Side-chain changes in a nanobody designed against 8-oxo-dGTP diphosphatase

The starting design was a 118-residue nanobody (VHH) modelled against an 8-oxo-dGTP diphosphatase from Alphaproteobacteria. All structures and binding outcomes described here came from computational prediction, and none was measured. Residues are numbered sequentially along each chain, without an antibody numbering scheme.

Target sequence: MKNIIVAAGVLINENGDLLITERPPGKNMSGFWEFPGGKLEGSETPELALVRELKEELEIIVLTTYLKPLTFITHEYPQFNLLMLVYILRKWEGNPVSAEKQKLAWVSKERLQEYDMLPADKPIISILTTQNFNPKY

Starting nanobody: QVQLVESGGGLVQAGGSLRLSCVVSGSYGEIIYYGWYRQAPGKQRELVAAISDEGSTSYVDSVKGRFTISKDNAKKTVYLQMNSLKPEDTADYFCNLVYIRRRVREVWGQGTQVTVSS

The predicted pose of the binder on its target:
Amino acid sequence: MKNIIVAAGVLINENGDLLITERPPGKNMSGFWEFPGGKLEGSETPELALVRELKEELEIIVLTTYLKPLTFITHEYPQFNLLMLVYILRKWEGNPVSAEKQKLAWVSKERLQEYDMLPADKPIISILTTQNFNPKY
Amino acid sequence: QVQLVESGGGLVQAGGSLRLSCVVSGSYGEIIYYGWYRQAPGKQRELVAAISDEGSTSYVDSVKGRFTISKDNAKKTVYLQMNSLKPEDTADYFCNLVYIRRRVREVWGQGTQVTVSS
Repeated sequence: MKNIIVAAGVLINENGDLLITERPPGKNMSGFWEFPGGKLEGSETPELALVRELKEELEIIVLTTYLKPLTFITHEYPQFNLLMLVYILRKWEGNPVSAEKQKLAWVSKERLQEYDMLPADKPIISILTTQNFNPKY
Repeated sequence: QVQLVESGGGLVQAGGSLRLSCVVSGSYGEIIYYGWYRQAPGKQRELVAAISDEGSTSYVDSVKGRFTISKDNAKKTVYLQMNSLKPEDTADYFCNLVYIRRRVREVWGQGTQVTVSS
């Protein structure tokens, strides 16, 4: 059973909205929405992978020190397991743009439930909306 | 963009055989595996068979020994050979591709109907 490791970023702007993107899977089908990110390559740390992905997908520059760990998600597929390492960030250089023709949306955390998210990303919504989330306590 | 087009379904008598094909086209990343799923009316979609990019196969118990999944990388085609068909094999059959393009992604075909008469 192969393991695949992905790093994903929850970008929060000054209005408190979160950035999600949509990529259609094929013709005549709506795509799923997702938090930006991607698979680790080579010997990358998750933070370096996420920095690279944000530059490539959104044309923003992020220092690894801007990234704060949020959670990790496991998801089972028939032929492999996914491990997703999720970071939160409130700083970046530049303005996110669609570098790969994906759709972008800034969405309040209360409205995230209205979007068809990738199955692996759905647990992130629960974590973001829980009243008990406090990493210091 | 990735497309999957299934073919080869139809009406067949119990004990007969069919070969389903799924042609993959478009731009995609690193393939993880292909799958064949089926869905009978009023039932949930279920995995029937899967084949990894390296060629490892798996099957649901009800089709072991009767169905064979295979692929032809040159033709970008995945096959499901269905032998000794039973009426309970009647369903819509869907091809599925799971691949990596930044994130893990799934794409589905439109399906092909298989009807097995007694």

The binder's CDR3 reached into a charged region of the target. Its Arg102 formed salt bridges with target Glu53, Glu56 and Glu100, while its Arg103 paired with target Asp121 and its Arg105 with target Glu34. Nearby, binder Ile32, Tyr33, Val98 and Val104 gathered around the target's Tyr77 to Phe80 segment, and CDR2 met target Gln79 and Lys2. This was the first working design, and each variant was built on and compared with the working design of the time.

1. Changing Arg103 to Gly, Arg105 to Ala and Val107 to Pro lowered predicted affinity, and the starting design was retained. The two arginines lost their salt bridges to target Asp121 and Glu34, and position 107 left target Pro25. The nanobody adopted a different pose in which the new residues only grazed the target, suggesting that this stretch of CDR3 had helped set its orientation.

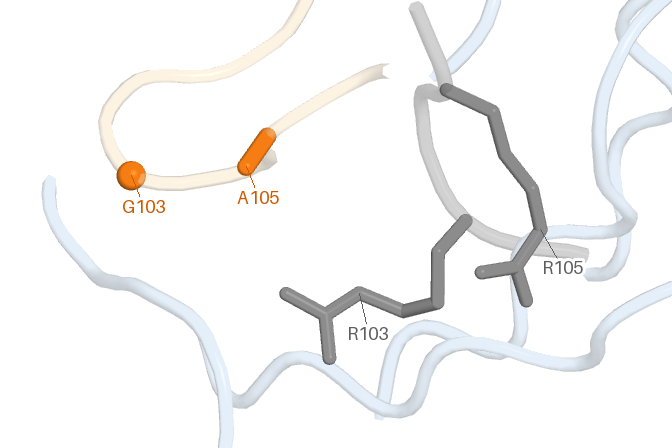
Arg103 to Gly and Arg105 to Ala, with the old binder laid onto the new pose; old side chains are gray and new ones orange, and no target residue (blue in the close-ups) is near enough to be drawn. Only one of the repeated predictions is pictured each time, with dashes for its possible hydrogen bonds; a bond that most other predictions lack is treated as absent in the text.

2. Ala50 to Ser with Ser56 to Asp was predicted to improve binding, and this variant became the working design. Ser50 kept alanine's contact with target Gln79 and added a hydrogen bond. Position 56, previously without a steady partner, gained a backbone hydrogen bond to the same glutamine, while binder Ser58 lost its own. The glutamine's polar groups seem to have been better satisfied, although neither change was tested alone.

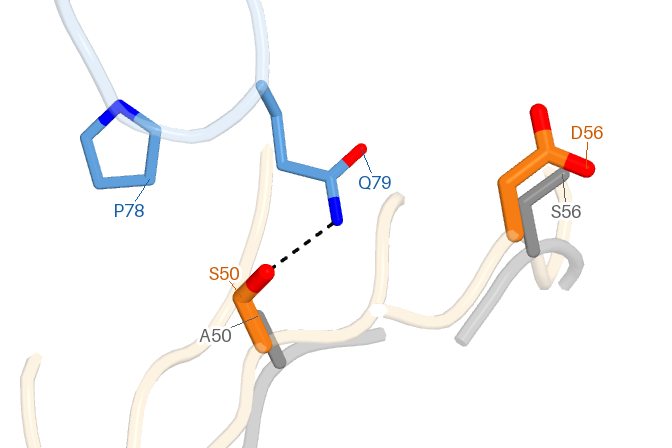
Ala50 to Ser and Ser56 to Asp beside target Pro78 and Gln79.

3. With Tyr33 to Thr, Thr57 to Asn and Arg102 to Asn, predicted affinity fell, and the changes were dropped. The tyrosine had spanned target Pro78, Gln79 and Phe80, whereas the small threonine reached only Gln79. Asn102 hydrogen-bonded to target Glu53 and Glu57 but lacked arginine's salt bridges and its contact with Glu100. Position 57 stayed marginal, so the cost probably arose at one or both of the other sites.

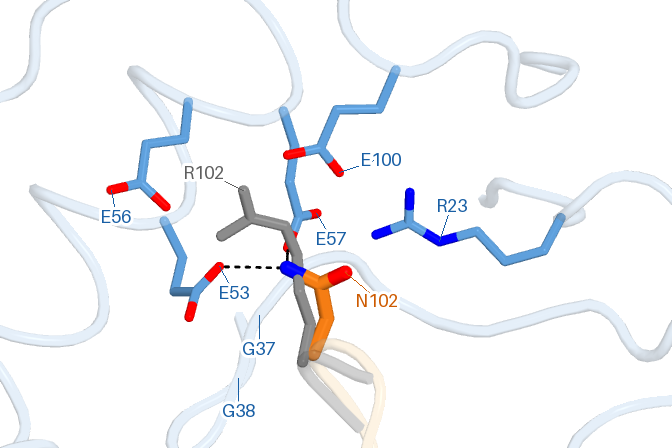
Arg102 to Asn among target Arg23, Glu53, Glu56, Glu57 and Glu100.

4. The variant carrying Val98 to Tyr, Arg102 to Gln and Arg105 to Trp was a poorer predicted binder and was set aside. Gln102 exchanged salt bridges for hydrogen bonds to target Glu53 and Glu100. Trp105 lay against target Arg23 and Pro24 but gave up the ion pair with Glu34, which binder Arg103 took over. Tyr98 reached target Pro78 while binder Tyr33 and Leu47 lost it, so the added bulk may have displaced existing contacts.

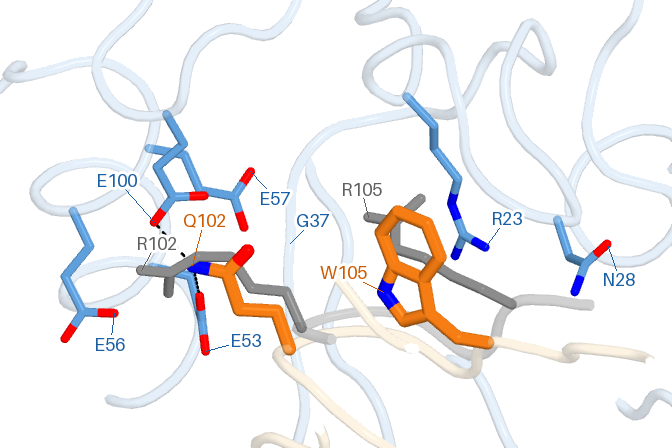
Arg102 to Gln and Arg105 to Trp near target Arg23, Glu53, Glu57 and Glu100.

5. Val104 to Asn together with Arg105 to Glu made predicted affinity fall sharply, and the working design stood. The variant could not be placed reliably on the target, so only the old contacts offered clues. A polar amide had replaced a valine resting against target Tyr77 and Phe80, and an acid had replaced the partner of target Glu34. Either mismatch could have been damaging.

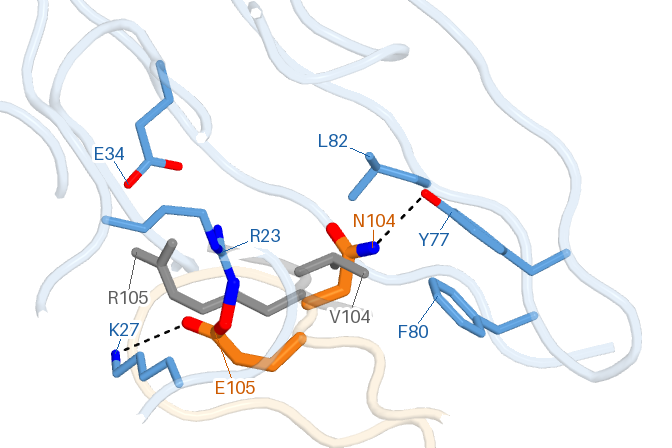
Val104 to Asn and Arg105 to Glu with target Arg23, Glu34, Tyr77 and Phe80.

6. For Ile51 to Met, Arg102 to Leu and Glu106 to Tyr, the predicted effect was strongly negative, and none was kept. Again, no dependable binding pose emerged. Ile51 had only brushed target Gln79, and Glu106 had leaned on target Tyr77. A plausible culprit was Leu102, whose hydrocarbon side chain could offer the target's glutamates neither charge nor hydrogen bonds, though the other changes may have contributed.

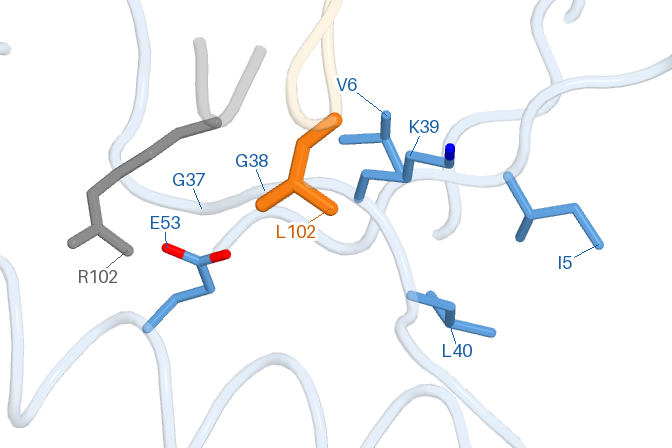
Arg102 to Leu, with the variant laid onto the earlier design's pose, near target Gly37, Gly38, Lys39 and Glu53.

7. Combining Tyr33 to Leu, Ser50 to Thr and Glu106 to Phe was predicted to impair binding severely, so the working design was unchanged. Leu33 held target Pro78 and Gln79 but lost Phe80. Thr50 still hydrogen-bonded to Gln79, and Phe106 kept the contact with target Tyr77, which binder Val104 lost. Poorer coverage of the two aromatic rings may have mattered, but these modest differences did not fully explain so large a drop.

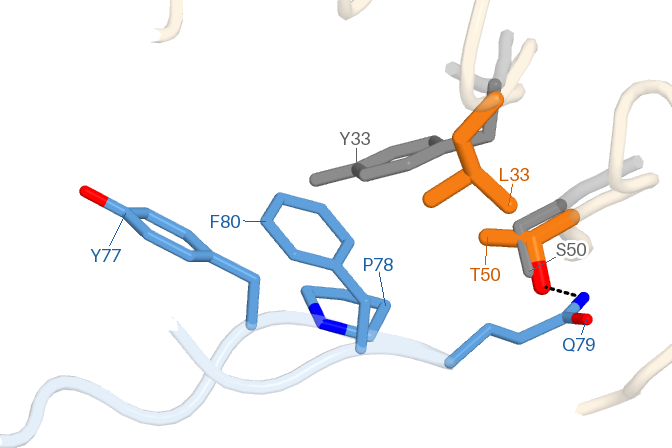
Tyr33 to Leu and Ser50 to Thr along target Tyr77 to Phe80.

8. Predicted affinity rose with Ile32 to Leu, Arg101 to Asn and Arg102 to His, and all three entered the working design. Leu32 preserved the contacts with target Ile4 and Phe80, and Asn101 was only at the fringe of target Arg23. His102 kept the backbone bond to target Lys39 and replaced salt bridges with hydrogen bonds to Glu53 and Glu100. It also rested against target Arg23, where arginine had brought like charges together. Relief of that repulsion may have offset the lost ion pairs, but the source of the gain was not isolated.

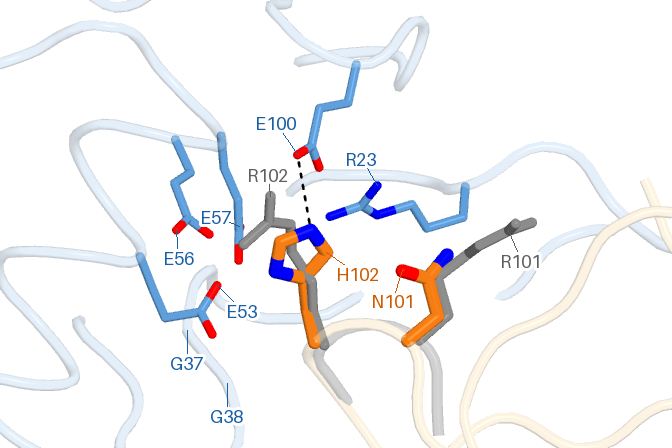
Arg102 to His and Arg101 to Asn near target Arg23, Glu53, Glu57 and Glu100.

9. His102 to Arg with Val104 to Ile left predicted affinity about the same, and the working design was kept. Arginine regained its salt bridges along with its closeness to the positive target Arg23 and Arg52. Ile104 met target Tyr77 and Phe80 as valine had. Arginine and histidine may thus have been comparable at 102, unless the isoleucine masked a difference.

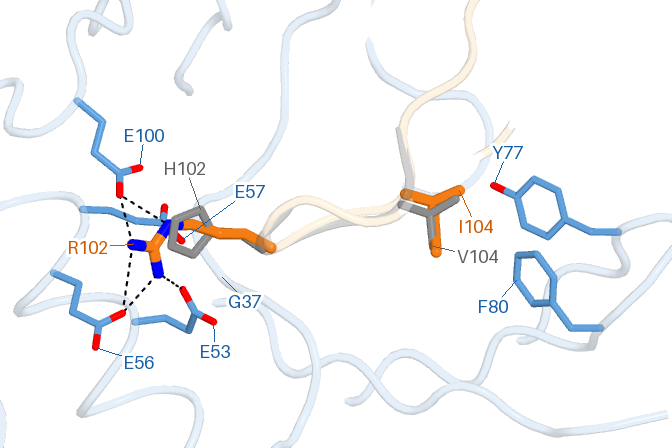
His102 to Arg and Val104 to Ile with target Glu53, Glu56, Glu100, Tyr77 and Phe80.

10. Ser58 to Tyr and His102 to Gln gave a lower predicted affinity and were not carried forward. Position 58 remained at the edge of target Gln79. Gln102 hydrogen-bonded to target Arg23, Glu53 and Glu100 but lacked histidine's close fit against Arg23 and Glu100. Filling this site may therefore have mattered alongside hydrogen bonding.

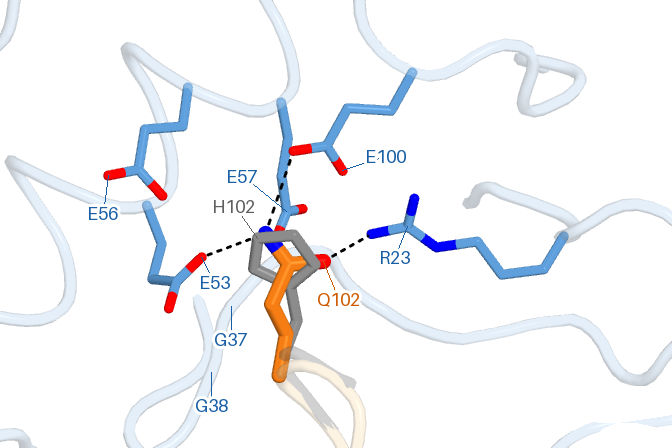
His102 to Gln among target Arg23, Glu53, Glu57 and Glu100.

11. The predicted effect of Leu32 to Met with Ser52 to Leu was negative, and both were discarded. Met32 still met target Ile4 and Phe80, and Leu52 still met target Gln79. However, binder Glu54 lost its salt bridge to target Lys2, and binder Asp56 lost its backbone bond to Gln79. The bulkier leucine may have nudged CDR2 out of place, a cost that new contacts with target Pro25 and Val6 apparently did not repay.

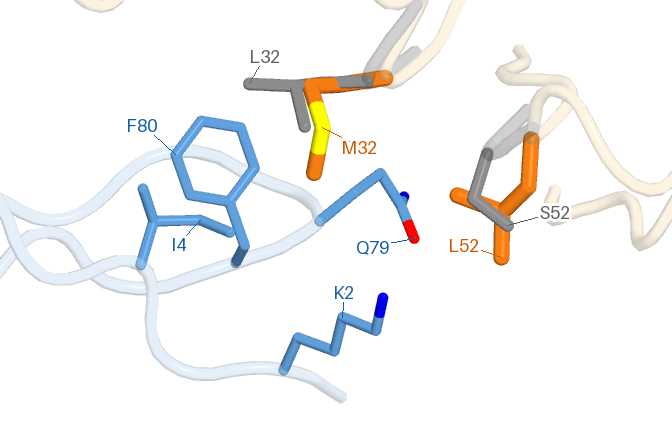
Leu32 to Met and Ser52 to Leu near target Lys2, Ile4, Gln79 and Phe80.

12. Val104 to Leu plus Val107 to Met produced a poorer predicted binder, which was not adopted. Leu104 kept valine's partners, target Tyr77 and Phe80, and Met107 added a contact with target Pro25. The contacts did not account for the decline. One possibility is that position 104 preferred a side chain branched next to the backbone, as valine and isoleucine are.

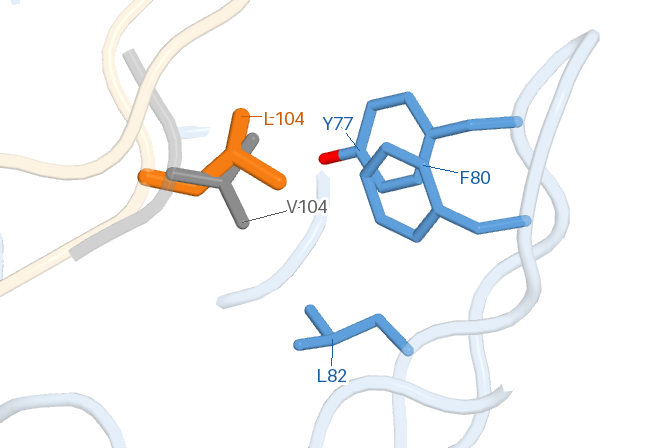
Val104 to Leu against target Tyr77, Phe80 and Leu82.

13. Predicted affinity was higher after Ile100 to Val and Val104 to Ile, and the pair joined the working design. The shorter Val100 stayed against target Lys39, while Ile104 extended beyond target Tyr77 and Phe80 to Leu82. Fuller coverage of this hydrophobic patch could explain the gain. Isoleucine had not reached Leu82 in variant 9, so its benefit may have depended on its neighbours.

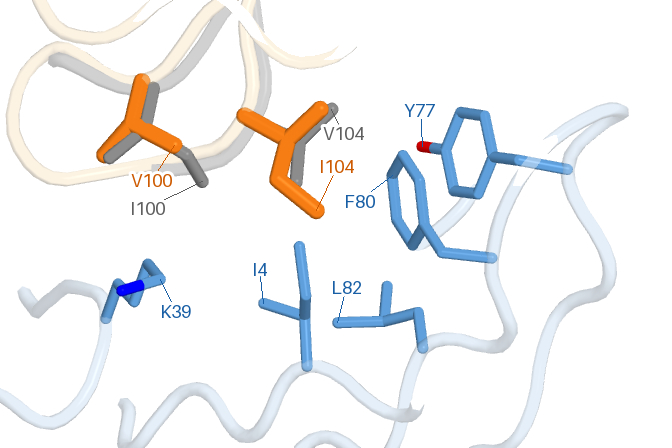
Val104 to Ile and Ile100 to Val with target Ile4, Lys39, Tyr77, Phe80 and Leu82.

14. Ser50 to Tyr with Val98 to Ile made little difference to predicted affinity, and the working design stayed as it was. Ile98 remained against target Phe80. Tyr50 lacked serine's hydrogen bond to target Gln79, but binder Tyr33 and Tyr37 each formed one with that residue. Meanwhile, binder Leu32 lost target Ile4 and Phe80, and binder Tyr33 lost Tyr77. Gains and losses appeared to cancel.

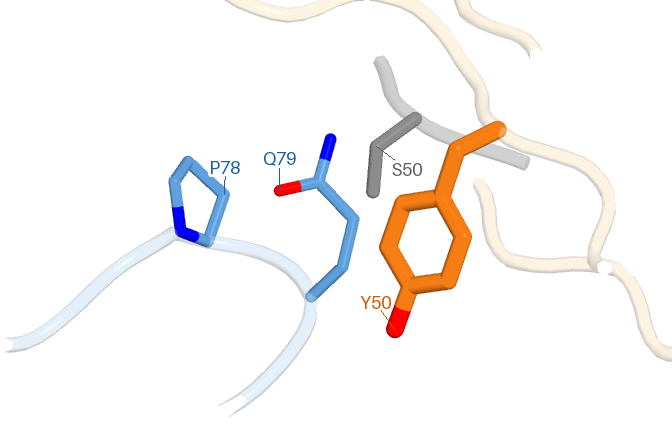
Ser50 to Tyr beside target Pro78 and Gln79.

15. Tyr33 to Trp with Ser58 to Gln was predicted to impair binding greatly, and neither was retained. Tyrosine had touched all of target Tyr77 to Phe80, but tryptophan met only Gln79 and Phe80, and Gln58 remained peripheral. Binder Ser52 and Asp56 also lost their hold on target Gln79. The larger ring probably fitted poorly and disturbed the adjacent CDR2.

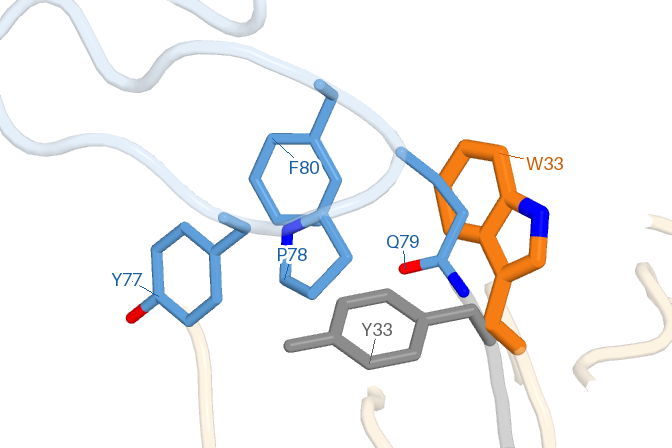
Tyr33 to Trp along target Tyr77 to Phe80.

The best design overall was variant 13, a far better predicted binder than the start, with a confidently modelled interface. It carried Ile32 to Leu, Ala50 to Ser, Ser56 to Asp, Ile100 to Val, Arg101 to Asn, Arg102 to His and Val104 to Ile.

Final nanobody: QVQLVESGGGLVQAGGSLRLSCVVSGSYGEILYYGWYRQAPGKQRELVASISDEGDTSYVDSVKGRFTISKDNAKKTVYLQMNSLKPEDTADYFCNLVYVNHRIREVWGQGTQVTVSS

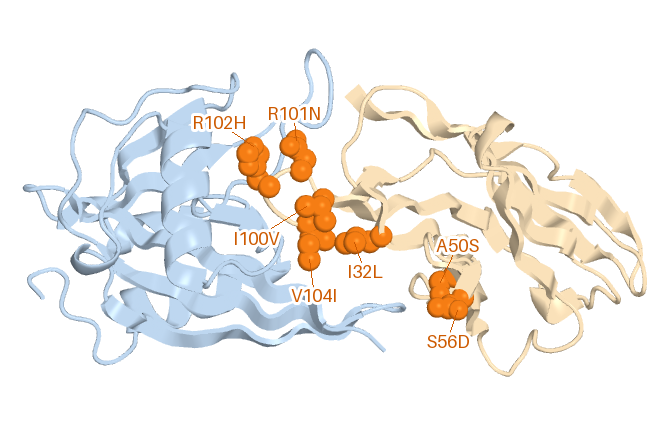
The whole final complex, with the target pale blue, the binder pale orange and side chains that differ from the start as orange spheres.

Because changes were always made in groups, the preferences at single positions remained inferences. In the target's acidic region, the predictions favored histidine or arginine at binder position 102, facing Glu53 and Glu100, and retention of binder Arg103 and Arg105 opposite Asp121 and Glu34. Over target Tyr77 to Leu82, they favored tyrosine at binder position 33 and isoleucine or valine at 104, with isoleucine doing best alongside Val100. Around target Gln79, they favored hydrogen bonding, supplied in the best design by binder Ser50 and Asp56. They argued against replacing Tyr33 with either smaller or larger residues, placing an amide or leucine at 102 or 104, removing the positive charge at 105, and adding bulk that loosened the contacts of CDR2.